The target is a polymerase beta nucleotidyltransferase domain-containing protein from unclassified Candidatus Aminicenantes.

Target sequence: MKKEIIKKIQEHLSLRKEILFAYLYGSFLEGKDFKDIDVGIYLDEEKLTRIDSIDYEITLSLSLQKEIKIPFDVKIINLAPLSFKYHVTLGYLLFCRDEAKREEFLCHTWMLYFDFLPAAKNYLKEVLYD

Starting antibody Fv, numbered sequentially along each chain: VH: QVQLVQSGAEVKKPGSSVKVSCKASGGTFFIYPISWVRQAPGQGLEWMGSIDTVFDTANYAQKFQGRVTITADESTSTAYMELSSLRSEDTAVYYCARLDYFGFEHWGQGTLVTVSS VL: DIQMTQSPSSVSASVGDRVTITCRASQGVGIFLNWYQQKPGKAPKLLIYAVSQLASGVPSRFSGSGSGTDFTLTISSLQPEDFATYYCQQGKSGITFGQGTKVEIK

Predicted starting complex, target first:
Amino acid sequence: MKKEIIKKIQEHLSLRKEILFAYLYGSFLEGKDFKDIDVGIYLDEEKLTRIDSIDYEITLSLSLQKEIKIPFDVKIINLAPLSFKYHVTLGYLLFCRDEAKREEFLCHTWMLYFDFLPAAKNYLKEVLYD
Amino acid sequence: QVQLVQSGAEVKKPGSSVKVSCKASGGTFFIYPISWVRQAPGQGLEWMGSIDTVFDTANYAQKFQGRVTITADESTSTAYMELSSLRSEDTAVYYCARLDYFGFEHWGQGTLVTVSS
Amino acid sequence: DIQMTQSPSSVSASVGDRVTITCRASQGVGIFLNWYQQKPGKAPKLLIYAVSQLASGVPSRFSGSGSGTDFTLTISSLQPEDFATYYCQQGKSGITFGQGTKVEIK
Repeated sequence: MKKEIIKKIQEHLSLRKEILFAYLYGSFLEGKDFKDIDVGIYLDEEKLTRIDSIDYEITLSLSLQKEIKIPFDVKIINLAPLSFKYHVTLGYLLFCRDEAKREEFLCHTWMLYFDFLPAAKNYLKEVLYD
Repeated sequence: QVQLVQSGAEVKKPGSSVKVSCKASGGTFFIYPISWVRQAPGQGLEWMGSIDTVFDTANYAQKFQGRVTITADESTSTAYMELSSLRSEDTAVYYCARLDYFGFEHWGQGTLVTVSS
Repeated sequence: DIQMTQSPSSVSASVGDRVTITCRASQGVGIFLNWYQQKPGKAPKLLIYAVSQLASGVPSRFSGSGSGTDFTLTISSLQPEDFATYYCQQGKSGITFGQGTKVEIK
């Protein structure tokens, strides 16, 4: 049952105090077929400077898979590309321990994305029809 | 295709309780919070409370704290709002609405509750 | 609680007119400001989210703007189907609706 899986993910991640907030996104939420469970995490900024991001993502993905028996794709979102940050933050909020930081991240991400979207559409229109 | 269908109109006496149901279909009901919003005749919209259906945790507007109980049943994809100690000023249309990213995109049809002696 | 105050309470306008509705919050609400349209006997319909983003299927004559505590819904050229009541709503801290603005066609 997806509800029970979501609760286990939240419990697993919330024990890691360096994770300030996390989102569930992707095909798992969309209710159809899925191969893995996509999770975006935002880390404490000081901790982020002291870790290997790729190793952290892989290690956490495997830890979740061991407990839940489903493949995970964990991504750190602190410095991810803008489009990715926007789409992840449209997902389900698993938990948040620093609402001020999350609001700052959302507002900055969404403001930039909404400003970028008209320019991106104009650029594609010019490139495709030149 | 999210659809929210509410139970039918009710007539209640002062001091009694009412329980309104909101059944969701077409989508992932249990992930998105369900909110209850009421509207007295000729008046504006008033948020009563919401439930996070994943964790079954509800939060309520201060005005309704202690009188309202919001619950959900995942097996039937149904949320419920129960308002106790009814008064004539509780006469209103009661809406359920699903909260997603930024607001209430999906609303039920509304349930008229009339409180009269 | 964040109070939301709309003005005007009502407006009478002709088809083709520009209509402007304002919404003031008692404290800053950031991007968490939405607008709804409600016709008599119907549930509200999400019109604008995140201050300025049109909800799905909403005509481009509708626009939203503002920041901080002051927000505006604009209908650039009023159509007969725009006769309705409009509500702003904040979602930054709890949920609060404005009292509504009724748009009447002359």

Every structure here, like every gain, loss or tie in binding, is a computational estimate rather than a measurement.

The first step, VL Gly30Lys, ranked higher for predicted binding than the starting design. Glycine had made no steady contact, whereas lysine packed against the target's Glu103 and Cys107 and formed a salt bridge with Glu103. Its long, positively charged side chain probably helped by reaching this acidic spot, and the variant became the incumbent.

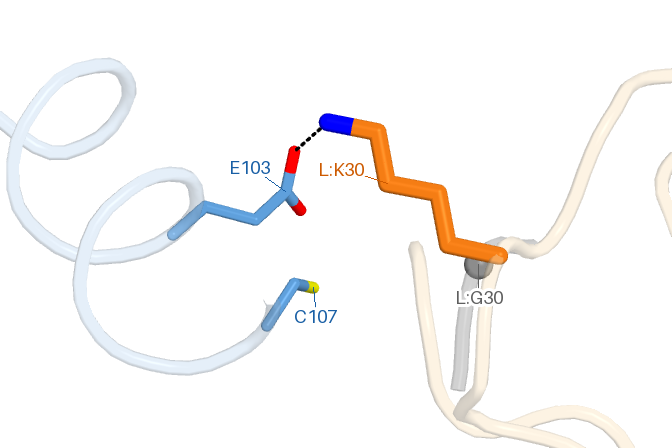
VL Gly30Lys beside the target's Glu103 and Cys107, with the old side chain gray, the new one orange and target residues blue. Here and below, any dashes link polar atoms that lie close in one sampled model; the text counts only contacts that most of the models share.

The binder bearing VH Ile31Trp + VH Asp52Trp + VL Phe32Lys was predicted to underperform the incumbent badly. VH Ile31 had rested on the target's Leu29 and Tyr92, VH Asp52 had hydrogen-bonded to that tyrosine, and VL Phe32 had covered the target's Glu103, Leu106 and Cys107. The tryptophans may have crowded the site, but the variant could not be placed reliably enough to tell.

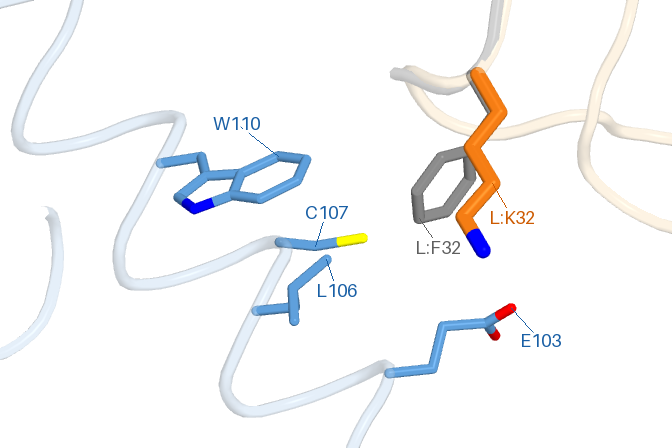
VL Phe32Lys, laid onto the earlier design's pose, near the target's Glu103, Leu106, Cys107 and Trp110.

VH Tyr101His + VL Lys30Gly + VL Lys92Arg versus the incumbent: the predicted advantage went to the incumbent. Histidine still lay against the target's Leu90, and arginine kept the salt bridge to the target's Glu103, though not the packing. Restoring glycine erased the contacts gained at VL 30, the likeliest cause of the drop.

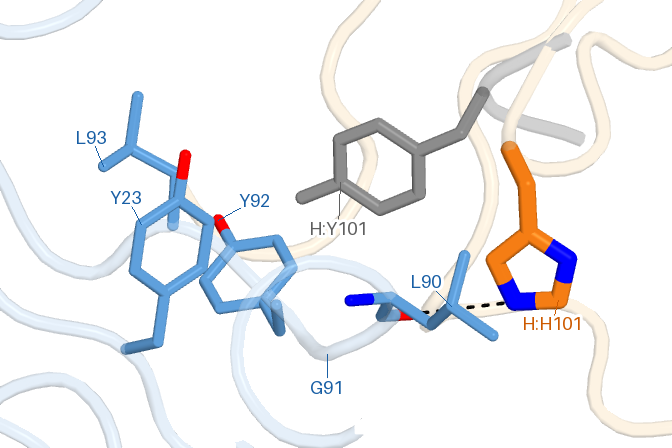
VH Tyr101His near the target's Leu90, Gly91 and Tyr92.

With VH Phe30Leu + VH Ile31Thr + VH Tyr101Arg, the variant bound tighter in the prediction and took over as incumbent. Leucine settled against the target's Lys2 and Lys3, where phenylalanine had found no steady contact, and threonine retained the packing on the target's Leu29 and Tyr92. Arginine, a long and flexible donor, stayed on the target's Leu90 and added a hydrogen bond to its backbone. Either new contact could have contributed.

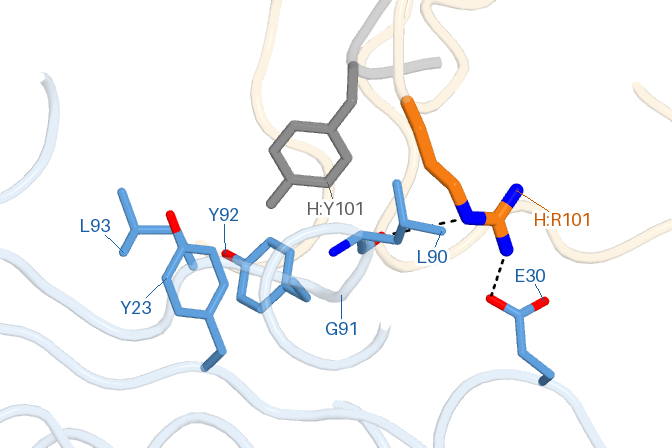
VH Tyr101Arg near the target's Glu30, Leu90, Gly91 and Tyr92.

The VH Leu30Phe + VH Val54Trp + VH Phe102Glu variant was predicted to engage the target far less strongly than the incumbent did. Phenylalanine at VH 30 again lacked a steady contact. Tryptophan extended valine's reach from the target's Ile6 and Tyr92 to its Lys2 and Leu29. Glutamate, however, only grazed the target's Tyr86, abandoning its Leu90, Trp110 and Phe114. A charge plausibly suited that hydrophobic patch poorly.

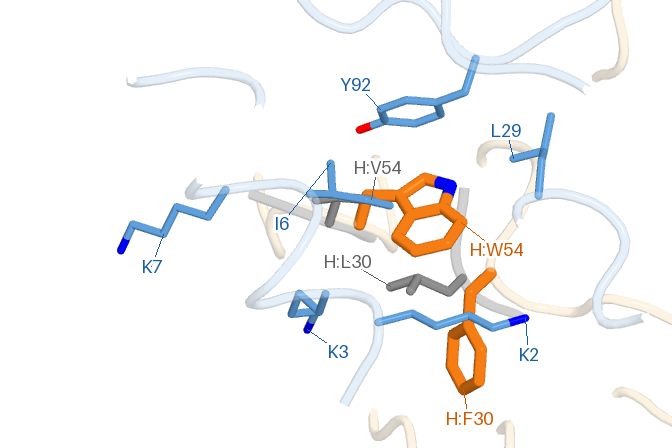
VH Val54Trp and VH Leu30Phe near the target's Lys2, Ile6, Leu29 and Tyr92.

Carrying VH Leu30Asn + VH Arg101Lys + VL Tyr49Arg, the binder formed a much weaker modelled interaction than the incumbent. The changes replaced the leucine on the target's Lys2 and Lys3, the arginine bonded to its Leu90 backbone, and a framework tyrosine that skimmed its Phe114. No dependable binding arrangement emerged, so the cause remained open.

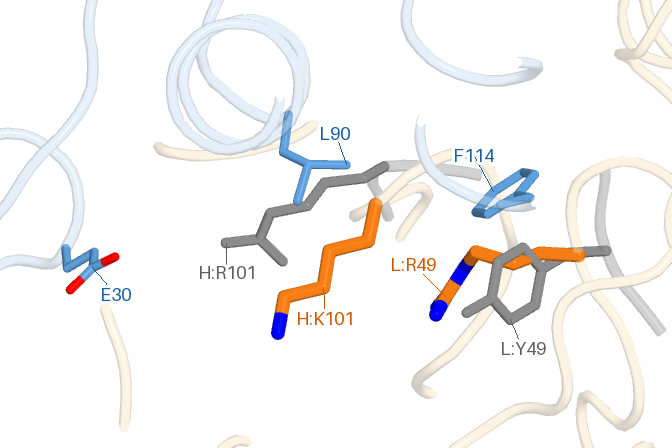
VH Arg101Lys and VL Tyr49Arg with the target's Glu30, Leu90 and Phe114.

Benchmarked against the incumbent, VH Gly103Ala + VL Lys92Arg + VL Ser93Arg ranked higher for predicted binding and was carried forward. VL Arg92 kept the salt bridge with the target's Glu103 and also packed against it, while the other new residues made no steady contact. Elsewhere, VH Arg101 gained packing and a backbone hydrogen bond at the target's Gly91. The benefit may have been partly indirect, and no single change could be credited.

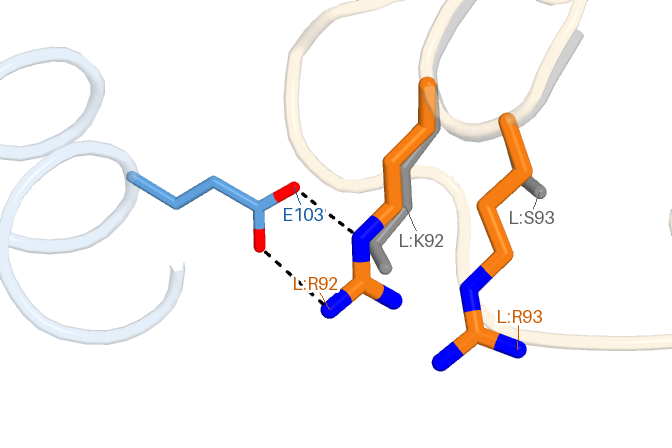
VL Lys92Arg and VL Ser93Arg with the target's Glu103.

The binder with VH Phe55Leu + VH Arg101Trp + VL Gln53Phe fell far short of the incumbent in predicted binding. Leucine kept the target's Lys7 but lost its Gln10 and Tyr92. Tryptophan traded arginine's backbone hydrogen bonds for packing on the target's Trp110 and Phe114, and VL Phe53 added the target's Met111. The binder shifted, and VH Leu30 left the target's Lys2 and Lys3. Extra aromatic packing on one side apparently did not repay the losses on the other.

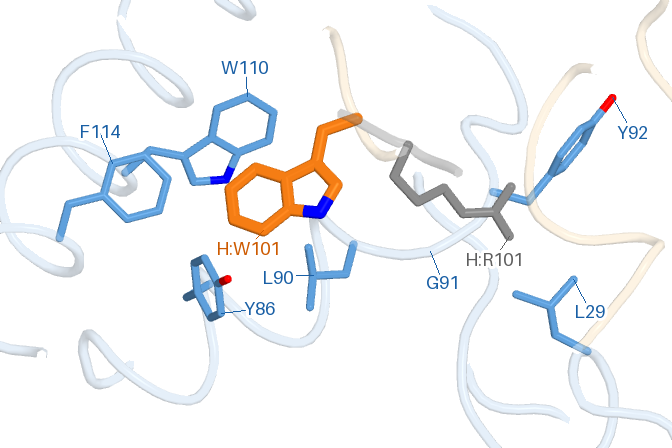
VH Arg101Trp near the target's Leu90, Gly91, Trp110 and Phe114.

For VH Leu30Glu, the computed advantage lay heavily with the incumbent. Leucine had packed on the target's Lys2, Lys3 and Ile6, whereas glutamate kept only Lys2 and formed no salt bridge. VH Arg101 also lost its backbone hydrogen bonds. Despite their positive tips, lysines have greasy stems, and with Ile6 these seemed to form a surface better suited to leucine.

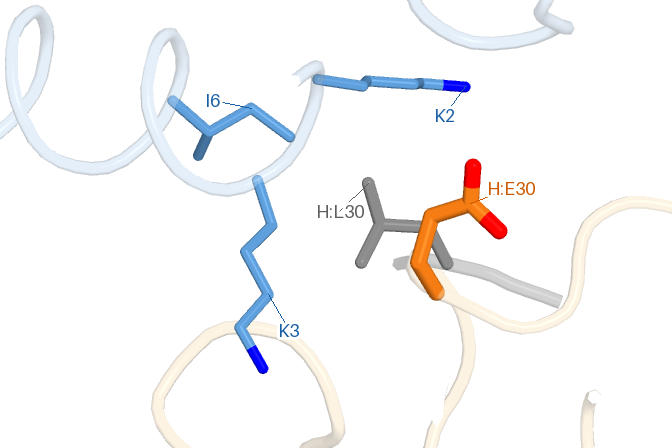
VH Leu30Glu beside the target's Lys2, Lys3 and Ile6.

VH Thr28Ala was predicted to bind about the same as the incumbent, which stayed. Threonine had only brushed the target's Leu29, Glu30 and Gly31, and alanine still brushed Leu29, so there was probably little to lose.

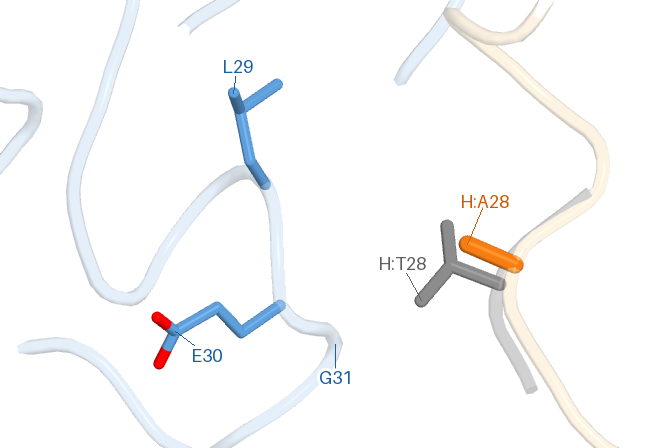
VH Thr28Ala beside the target's Leu29, Glu30 and Gly31.

The VH Asp52Glu + VH Arg101Gly + VL Tyr49Phe variant engaged the target less strongly than the incumbent in the model. Glutamate preserved the hydrogen bond and packing with the target's Tyr92, and phenylalanine sat more firmly on its Phe114. Glycine gave up all contact with the target's Leu90 and Gly91, the most obvious loss, although VH Leu30 also slipped off the target's Lys2.

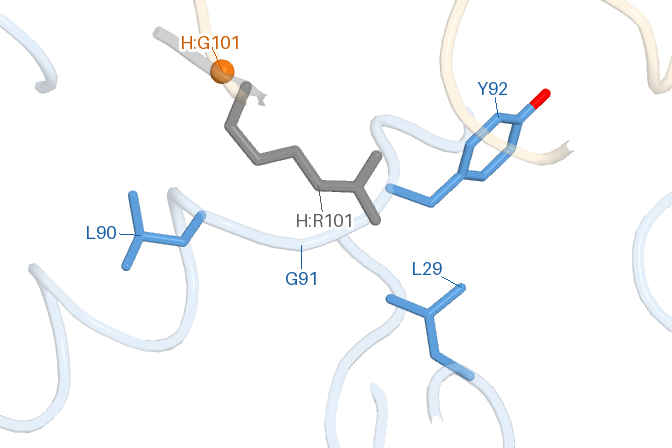
VH Arg101Gly near the target's Leu29, Leu90, Gly91 and Tyr92.

Carrying VH Tyr32His + VL Lys30Leu + VL Val51Ile, the binder roughly matched the incumbent's predicted interaction and was not kept. Neither VH 32 nor VL 51 made steady contact before or after. Leucine packed on the target's Glu103 and Cys107 without a salt bridge, suggesting that filling the space at VL 30 could stand in for charge.

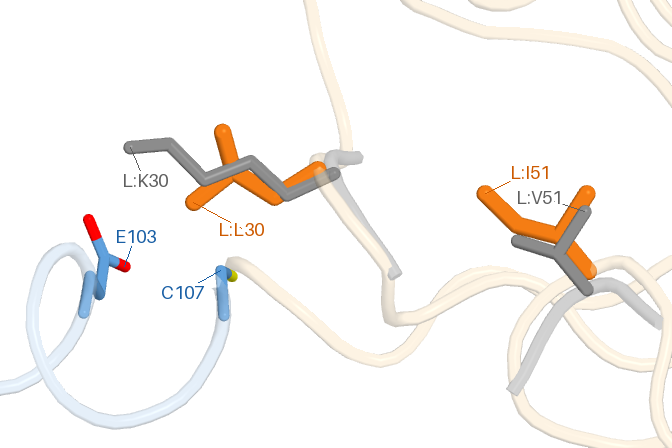
VL Lys30Leu and VL Val51Ile with the target's Glu103 and Cys107.

Against the incumbent, VH Thr31Ser + VH Phe55Asp + VL Ile31Trp ranked far lower for predicted binding. Serine kept threonine's contacts. Aspartate scarcely reached the target's Lys7 and lost its Gln10 and Tyr92, while tryptophan held the target's Cys107 and Met111 but lost Trp110. Neighbouring VL Phe32 also came off the target's Glu103 and Leu106. Packing thus thinned in both chains, which probably explained the fall.

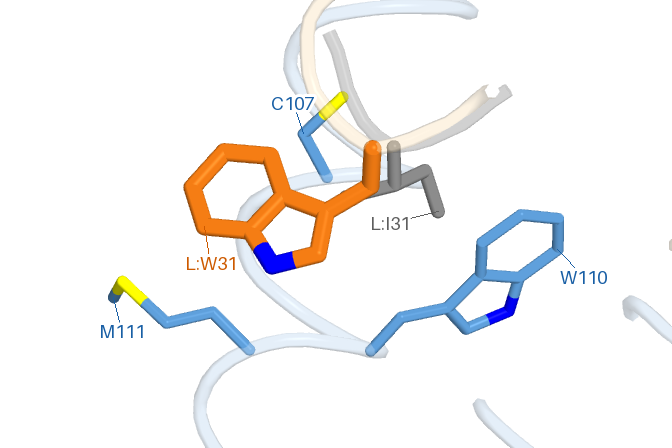
VL Ile31Trp near the target's Cys107, Trp110 and Met111.

The binder bearing VH Leu30Phe + VH Arg101His + VL Lys30Gly underperformed the incumbent by a wide computed margin. Phenylalanine reached the target's Lys2 and Ile6 but not Lys3, histidine held the target's Leu90 but not Gly91, and glycine again left its Glu103 and Cys107. These losses may have added up.

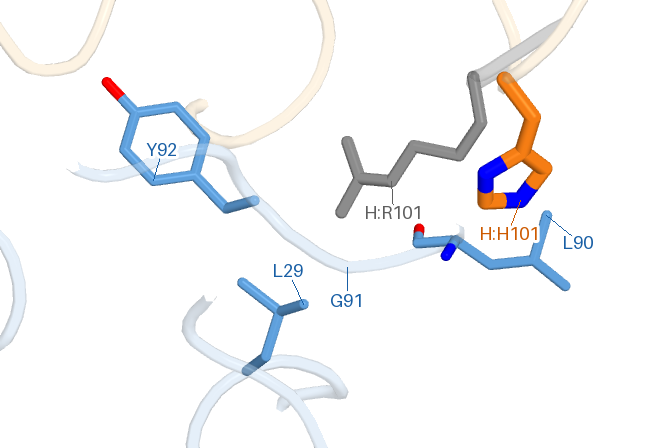
VH Arg101His near the target's Leu29, Leu90, Gly91 and Tyr92.

VH Phe55Tyr + VL Lys30Leu + VL Ile31Leu versus the incumbent was a predicted near tie, so the incumbent stood. Tyrosine stayed on the target's Lys7 and hydrogen-bonded to its Gln10, though it lost Tyr92. VL Leu30 again replaced the salt bridge with packing, and VL Leu31 kept the target's Cys107 and Trp110 but not Met111. Similar shapes seemed to be tolerated.

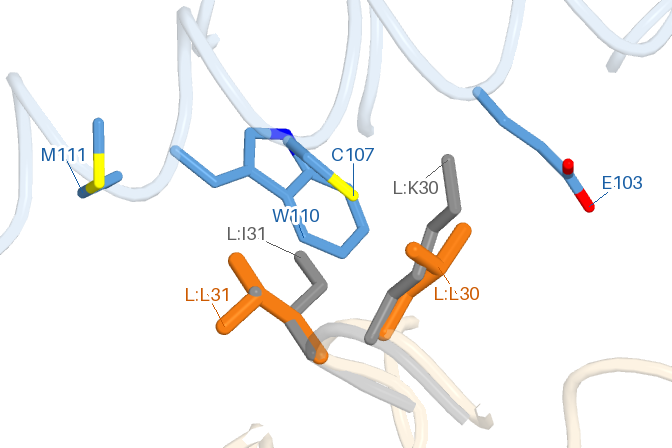
VL Ile31Leu and VL Lys30Leu near the target's Glu103, Cys107, Trp110 and Met111.

VH Ile34Met bound much like the incumbent in the prediction and was set aside. Neither side chain made steady contact with the target. VH Arg101 lost its backbone hydrogen bonds and picked up the target's Trp110, hinting that those bonds were replaceable.

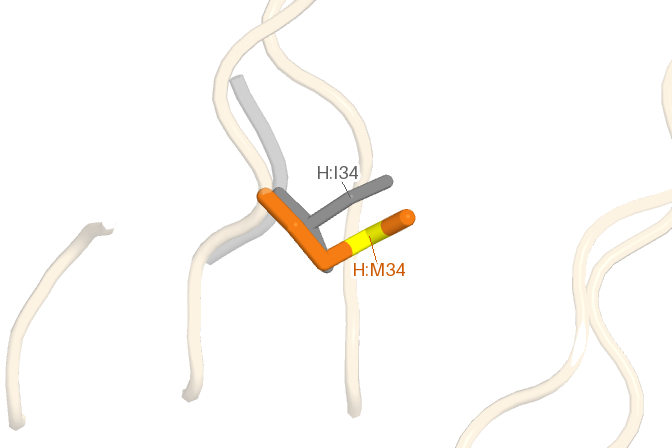
VH Ile34Met, with no target residue close enough to be drawn.

The VH Phe102Tyr variant was expected to engage the target about as strongly as the incumbent, which remained in place. The ring stayed on the target's Trp110 while exchanging its Leu90 for Leu106, so either aromatic seemed to serve. VH Arg101 again shed its backbone hydrogen bonds without an evident penalty.

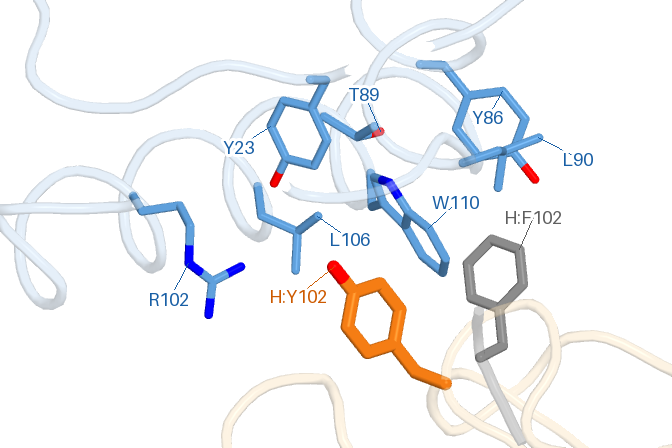
VH Phe102Tyr near the target's Leu90, Leu106 and Trp110.

The best design overall combined VH Phe30Leu + VH Ile31Thr + VH Tyr101Arg + VH Gly103Ala with VL Gly30Lys + VL Lys92Arg + VL Ser93Arg. Its predicted binding was far better than at the start, and its interface was modelled with confidence.

Final sequence: VH: QVQLVQSGAEVKKPGSSVKVSCKASGGTFLTYPISWVRQAPGQGLEWMGSIDTVFDTANYAQKFQGRVTITADESTSTAYMELSSLRSEDTAVYYCARLDRFAFEHWGQGTLVTVSS VL: DIQMTQSPSSVSASVGDRVTITCRASQGVKIFLNWYQQKPGKAPKLLIYAVSQLASGVPSRFSGSGSGTDFTLTISSLQPEDFATYYCQQGRRGITFGQGTKVEIK

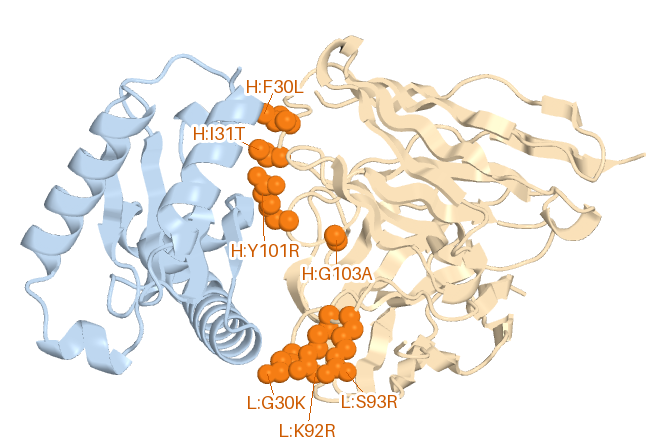
The whole final complex, with the target pale blue, the binder pale orange and side chains that differ from the start as orange spheres.

For this target, the predictions favored leucine at VH 30 against the target's Lys2, Lys3 and Ile6, and an aromatic at VH 55 over its Lys7 and Gln10. The target's Tyr92 was served by compact residues at VH 31 and VH 54 and an acidic hydrogen-bond partner at VH 52. Arginine at VH 101 covered the target's Leu90, and an aromatic at VH 102 and a branched hydrophobic residue at VL 31 covered its Trp110. Around the target's Glu103 and Cys107, the preference was for lysine or leucine at VL 30, phenylalanine at VL 32 and a positive charge at VL 92.

The clearest things to avoid were glutamate at VH 30 and glycine at VL 30, each compared in isolation. Acids at VH 55 or VH 102, glycine at VH 101 and added tryptophans also accompanied weaker predicted binding, though only alongside other changes.